# A nanobody against a KOW domain-containing protein

The target is a KOW domain-containing protein from Jimgerdemannia flammicorona. Its site lies mostly on beta strands, where aromatic and other nonpolar side chains sit among charged ones.

Target sequence: MHGLKVRVIRHRRTVTPYKDGIHDKHKGQVLRVDNSRRTCCVQLLEGRLSVLKSISWDHLEPVQPRKYEKVKVIKGEFRGRLGELCWTNENDGLVRFMETSEYKFVNMVDLAKYLGNKM

Starting nanobody: EVQLLESGGGLVQPGGSLRLSCAASGRTFSGDAMAWFRQAPGKERELVSEIFGEGLISYADSVKGRFTISRDNSKNTLYLQMNSLKPEDTAVYYCNAIIFRGRRLRRYWGQGTLVTVSS

Predicted starting complex, target first:
């Protein structure tokens, strides 16, 4: 999850808002990940611009990338790889991977918008 | 089948300019990736510049600011404008295309054109 653009959502299971919904639908960048607690530190890029020091993964969803944006593969065969989204349709994205310069088709649901600096 | 034919190479003085062309036959370029590679004597073939569709362009650090890639889809032709040429740019320059059909990728190479930068 590190470096991903995410949107604050109501809890996936309980549908309860995060902090009374004051950040609902606002987007931010994941700064740190706590795997044991299943939480993130998120810098909001909209709204109050707050740092959410410990927000549950269940209150976050990845922002889908658009054509020509930086991406990270979040599941599947290429999980963890960084690249650029060169072309997309409803279901497929053509990704040029940063480290290898290879082109691969990846399902759009397996991609997240990447805002980090490792590219 | 796609065939690529490079032209425009030759002997040029340091600081000079050349424009390489790559004529493609058999297909339109819409949606495809095109690139210039080069291979100097005794070295591995290296990526010089790449263009995907009409929007995603990259350059090797060694040529940024001096070389410009472009394409003319009406003529099925890829160009490389090379300015401020240095002896280190001496190489055989190859045109490369990646053609996408469905979820398949096919790569095609030209035969190369020699660029010599020398006093």
């Amino acid at each position: 999850m590190h470096g991903l653009k995410v949107r604050v959502i109501r809890h996936r299971r309980t549908v309860t808002p995060y902090k009374d919904g004051i950040h609902d639908k606002h987007k931010g960048q994941v700064l740190r990940v706590d795997n044991s607690r299943r939480t993130c530190c998120v810098q909001l890029l909209e709204g109050r611009l707050s740092v959410l020091k410990s927000i549950s993964w269940d209150h976050l969803e990845p922002v889908q990338p658009r054509k020509y944006e930086k991406v990270k593969v979040i599941k599947g065969e290429f999980r963890g790889r960084l690249g650029e989204l060169c072309w997309t349709n409803e279901n497929d994205g053509l990704v040029r991977f940063m480290e290898t310069s290879e082109y691969k088709f990846v399902n759009m649901v397996d991609l997240a918008k990447y805002l980090g600096n490792k590219m | 089948e796609v065939q690529l034919l490079e032209s425009g190479g030759g002997l040029v003085q340091p600081g000079g300019s050349l424009r390489l062309s790559c004529a493609a036959s058999g297909r339109t370029f819409s949606g495809d990736a095109m690139a210039w590679f080069r291979q100097a004597p005794g070295k591995e073939r290296e990526l010089v510049s790449e263009i995907f569709g009409e929007g995603l362009i990259s350059y090797a650090d060694s040529v940024k600011g001096r070389f410009t890639i472009s394409r003319d889809n009406s003529k099925n032709t890829l160009y490389l404008q090379m300015n401020s040429l240095k002896p280190e740019d001496t190489a055989v320059y190859y045109c490369n295309a990646i053609i996408f059909r469905g979820r398949r990728l096919r790569r095609y190479w030209g035969q190369g054109t020699l660029v010599t930068v020398s006093s």

Numbering is sequential along each chain, not by an antibody scheme. The target's Y68, C86, W87, L94, Y103 and F105 offer packing surface, while its K67, E84, D92 and R96 supply charge. All structures and outcomes here come from computational prediction, with nothing measured at the bench. Each round edits the baseline, the best binder so far.

## The surroundings of target Y103

Round 1 changes G to D at position 31 in CDR1 and I to L at position 98 in CDR3. The glycine has no steady contact, and the isoleucine rests on target Y103. The pair is expected to enhance affinity and becomes the baseline. D31 forms a salt bridge with target K67 and lies against W87, L98 still meets target Y103, and binder R103 gains a hydrogen bond to target N107. The new charge pair plausibly helps, though neither edit is tested alone.

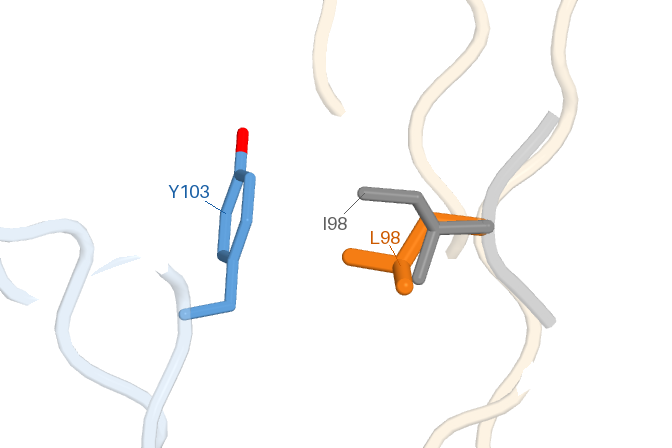
I to L at position 98 beside target Y103, with the old side chain gray, the new one orange and the target blue. Only one of the repeated predictions is pictured each time, with dashes for its possible hydrogen bonds; the description keeps to bonds found in a majority of the models.

Round 2 changes L back to I at position 98 and R to K at position 107, both in CDR3. The leucine packs against target Y103, which the arginine only grazes. The variant scores below the baseline and is dropped. I98 keeps that contact, but K107 has no steady partner. Binder F100 shifts from target W87 to Y103, binder R103 loses target N107, and binder L105 loses target L94, suggesting that even conservative edits can rearrange this loop.

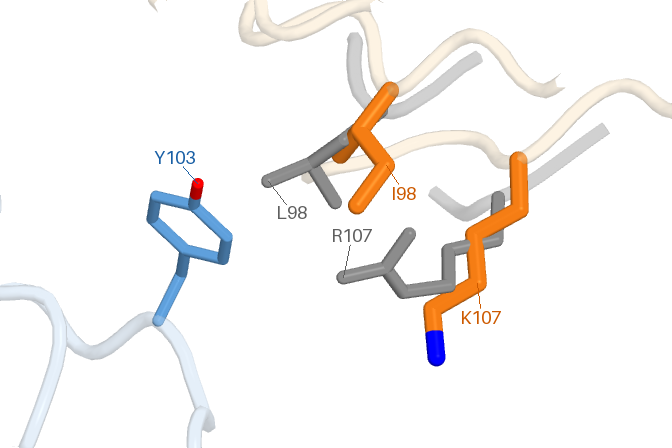
L to I at position 98 and R to K at position 107, with target Y103.

## CDR2, CDR3 and the strand surface

Round 3 changes F to Y at position 52 in CDR2 and L to Y at position 98. F52 lies against target C86, W87, L94 and Y103, and L98 also meets Y103. These edits are expected to reduce affinity greatly, so the baseline stands. No reliable pose emerges. A hydroxyl in a nonpolar patch or extra bulk at position 98 could be responsible.

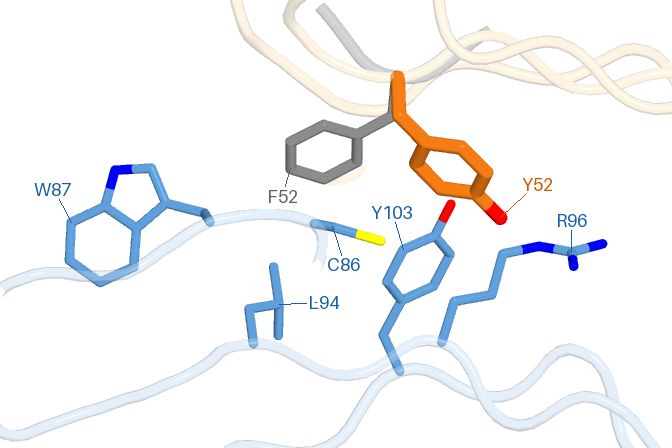
F to Y at position 52, overlaid on the baseline pose, with target C86, W87, L94, R96 and Y103.

Round 4 makes two CDR2 edits, E to L at position 50 and L to I at position 56. E50 forms a salt bridge with target R96, and it hydrogen bonds to and packs against target Y103. L56 touches target Y68, E84 and C86. The variant scores far below the baseline and is discarded. Its placement is uncertain, but leucine cannot make glutamate's polar bonds, which is a likely cost.

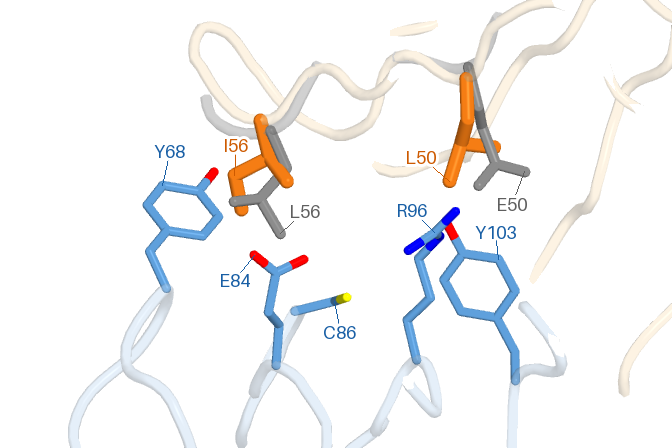
E to L at position 50 and L to I at position 56, overlaid on the baseline pose, with target Y68, E84, C86, R96 and Y103.

Round 5 changes G to T at position 55 in CDR2 and R to V at position 107. The old residues only brush target Y68 and Y103, respectively. A large reduction in affinity is expected, and neither edit is kept. There is no dependable pose, and such light original contacts do not explain the loss.

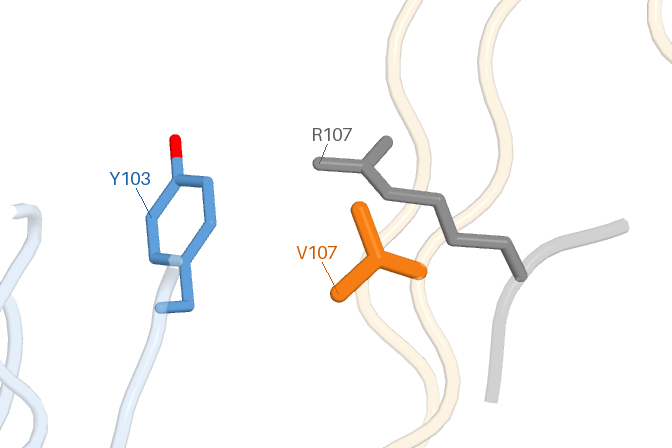
R to V at position 107, with target Y103.

Round 6 changes E to I at position 50 and L to H at position 56. The glutamate bonds to target R96 and Y103, while the leucine covers target Y68, E84 and C86. This pair scores far below the baseline, which stays in place. The complex cannot be modelled with confidence. Isoleucine removes the charge opposite target R96, and the more polar histidine may be a poor substitute for leucine.

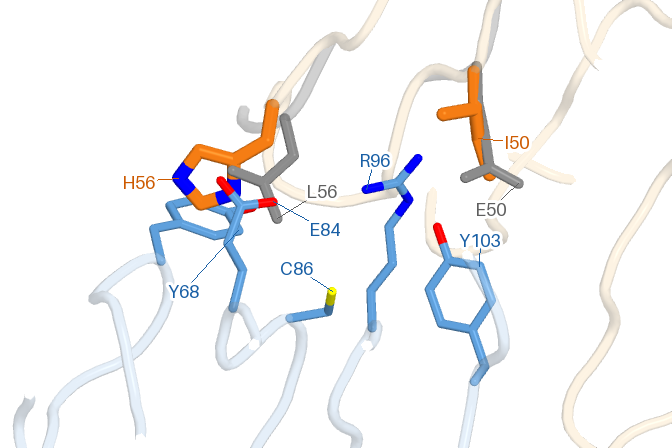
E to I at position 50 and L to H at position 56, overlaid on the baseline pose, with target Y68, E84, C86, R96 and Y103.

Round 7 changes G to E at position 55 and, in CDR3, L to I at position 105. The glycine skims target Y68, and the leucine meets target L94, Y103 and F105. The variant scores above the baseline, and both edits carry forward. E55 now packs against target Y68, while I105 keeps target Y103 and F105 but leaves L94. Glutamate's methylene groups may give the tyrosine ring a surface that glycine lacks, although either edit could account for the gain.

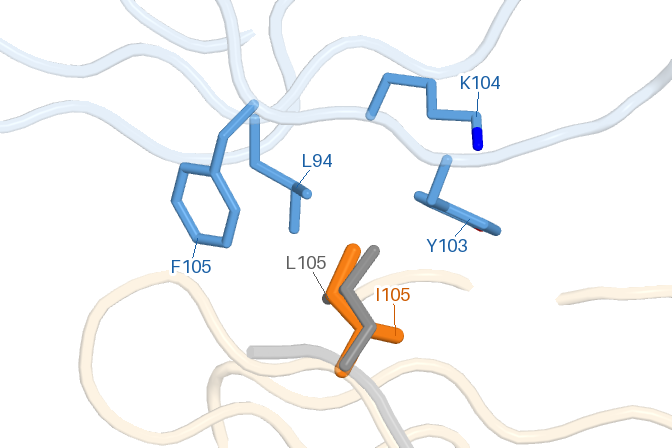
L to I at position 105, with target L94, Y103, K104 and F105.

Round 8 changes E to L at position 50 and L to K at position 56. In this baseline, E50 still bonds to target R96 and Y103, and L56 touches target Y68 and C86. The edits are expected to reduce affinity sharply and are rejected. No trustworthy pose results. Removing an acid while adding a base probably suits the neighbourhood of target R96 poorly.

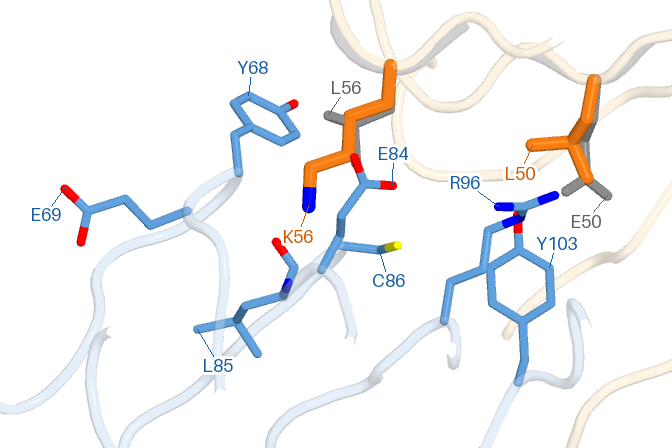
E to L at position 50 and L to K at position 56, overlaid on the baseline pose, with target residues including Y68, E84, C86, R96 and Y103.

## The aromatic patch around target L94

Round 9 makes one CDR3 edit, F to L at position 100, where the ring lies against target W87, L94 and F105. The result scores below the baseline, so phenylalanine stays. Leucine reaches the same partners, which suggests that the difference lies in fit: a broad, flat ring may cover this patch better than a smaller branched chain.

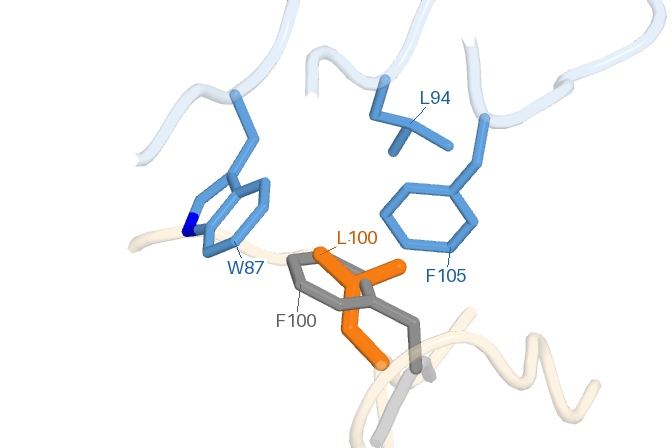
F to L at position 100, with target W87, L94 and F105.

Round 10 changes F to Y at position 52 and G to D at position 102 in CDR3. F52 contacts target C86, W87, L94 and Y103, while G102 scarcely reaches target F105. Scoring far below the baseline, the variant is set aside. Its pose is unresolved. Both rounds with Y52 fare badly, which casts suspicion on the hydroxyl, though each includes another edit.

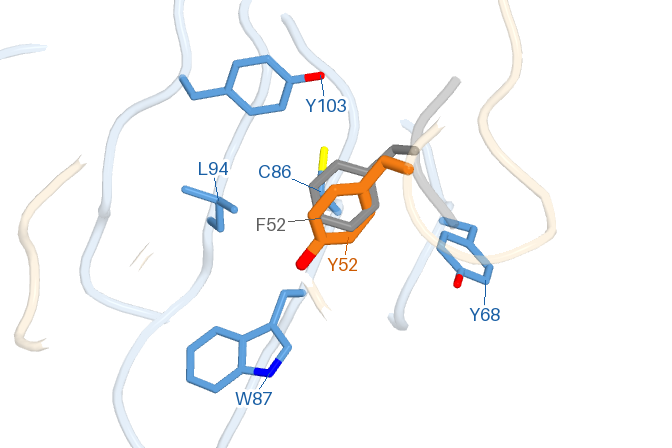
F to Y at position 52, with target Y68, C86, W87, L94 and Y103.

Round 11 changes F to Y at position 100 and R to F at position 107. F100 sits on target W87, L94 and F105, and R107 lightly touches target Y103. The pair is expected to reduce affinity substantially and is not retained. Without a credible pose, the cause stays open. The hydroxyl may be hard to bury, or the arginine may support the binder in ways its contacts do not reveal.

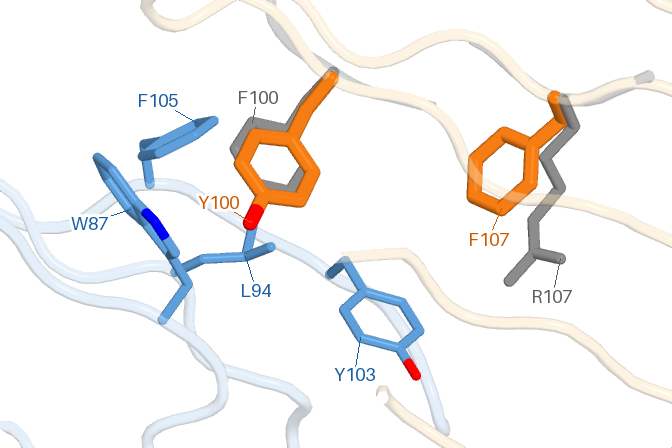
F to Y at position 100 and R to F at position 107, with target W87, L94, Y103 and F105.

Round 12 changes A to S at position 33 in CDR1 and L to I at position 98. The alanine grazes target Y103, and the leucine packs against it. The design scores far below the baseline and is dropped. Both new residues meet target Y103, S33 with a hydrogen bond, and binder E50 gains packing against target R96. However, binder D31 loses its salt bridge to target K67, and binder F100 moves from target W87 to Y103. The same move in round 2 points tentatively to I98. A new hydrogen bond need not repay losses elsewhere.

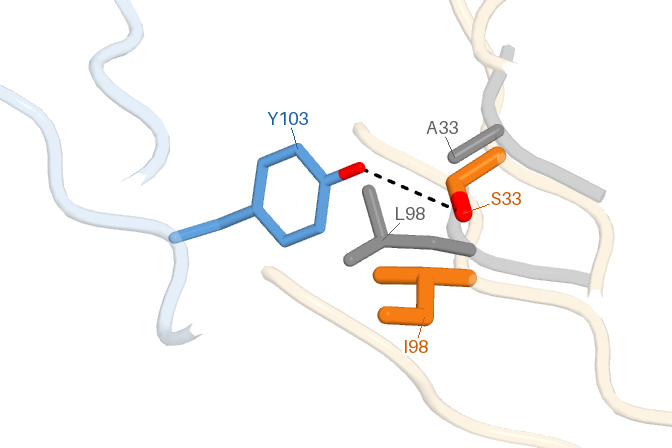
A to S at position 33 and L to I at position 98, with target Y103.

## The charged target residues K67, E84 and R96

Round 13 changes D to F at position 31 and E to L at position 50. D31 pairs with target K67 and touches W87, while E50 bonds to target R96 and Y103. Expected affinity is greatly reduced, and the baseline holds. The binder cannot be placed reliably, probably because neither salt bridge can form.

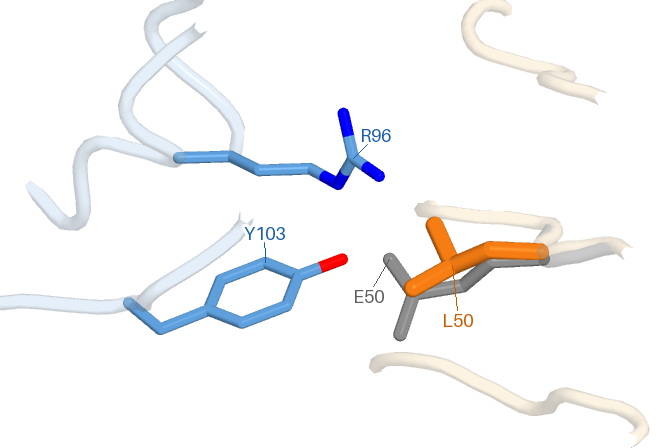
E to L at position 50, overlaid on the baseline pose, with target R96 and Y103.

Round 14 changes only E to F at position 50, replacing the partner of target R96 and Y103. The edit scores far below the baseline and is discarded. Again no convincing pose appears. Bulk may contribute, but variants with leucine or isoleucine here also fare badly, so loss of the carboxylate is the simplest shared explanation.

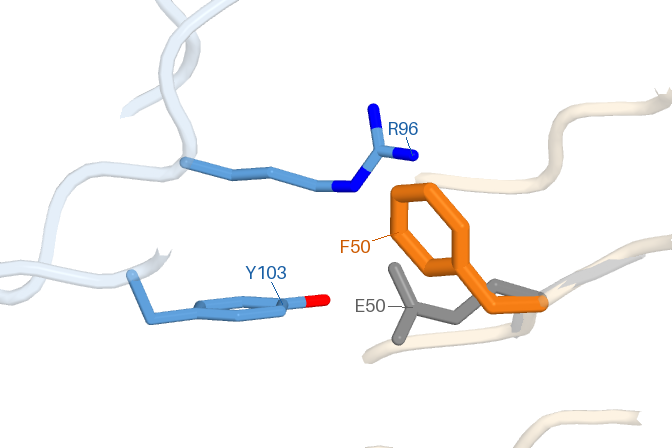
E to F at position 50, overlaid on the baseline pose, with target R96 and Y103.

Round 15 changes S to W at position 58 in CDR2, where serine hydrogen bonds to target R96. The edit is expected to enhance affinity and joins the baseline. W58 hydrogen bonds to target E84 and packs against both E84 and R96. The indole likely suits this spot because its NH can donate to the acid while its face covers the arginine.

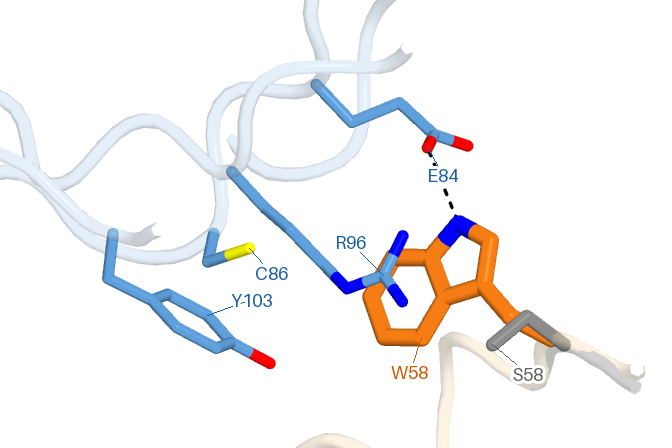
S to W at position 58, with target E84, C86, R96 and Y103.

Round 16 changes W to N at position 58, replacing the ring that meets target E84 and R96. The variant scores far below the baseline, so tryptophan remains. N58 makes only glancing contact with those residues. Asparagine can also donate a hydrogen bond, but apparently lacks the reach and surface needed here.

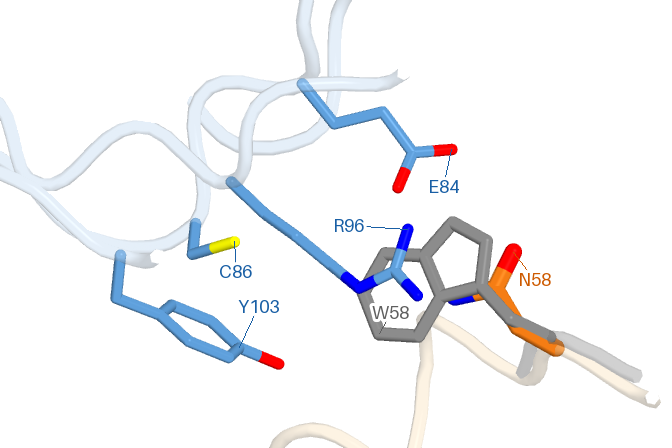
W to N at position 58, with target E84, C86, R96 and Y103.

## The whole interface

The best design comes from round 15 and carries D31, E55, W58, L98 and I105. It scores far above the start, and its interface is predicted with confidence.

Final nanobody: EVQLLESGGGLVQPGGSLRLSCAASGRTFSDDAMAWFRQAPGKERELVSEIFGEELIWYADSVKGRFTISRDNSKNTLYLQMNSLKPEDTAVYYCNALIFRGRRIRRYWGQGTLVTVSS

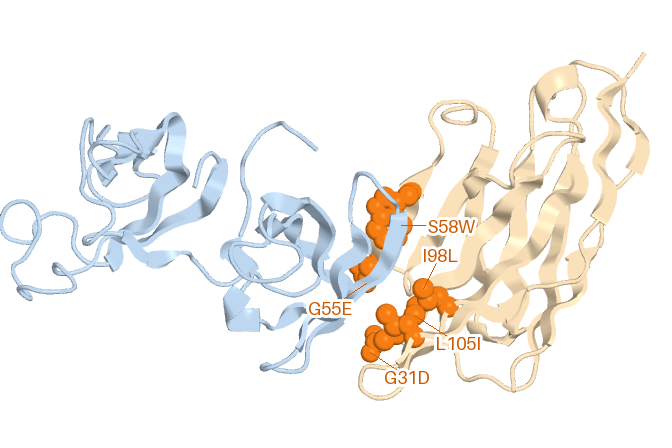
The final complex, with the target pale blue, the binder pale orange and side chains that differ from the start as orange spheres.

The predictions favor nonpolar packing combined with matched charges. Binder F52 covers target C86, L94 and Y103, and binder F100 covers target W87, L94 and F105. Aliphatic side chains extend this packing, with binder L56 on target Y68 and C86, and binder L98 and I105 around target Y103. Binder E55 also leans on target Y68. The binder's D31, E50 and R103 pair with the target's K67, R96 and D92, respectively.

Single edits give the clearest support to glutamate at position 50, phenylalanine at 100 and tryptophan at 58. The predictions accordingly disfavor a nonpolar residue at 50 and smaller replacements for either ring. Less certainly, since the evidence comes from paired edits, they also disfavor tyrosine at 52 or 100, isoleucine or tyrosine at 98, and replacing binder R107.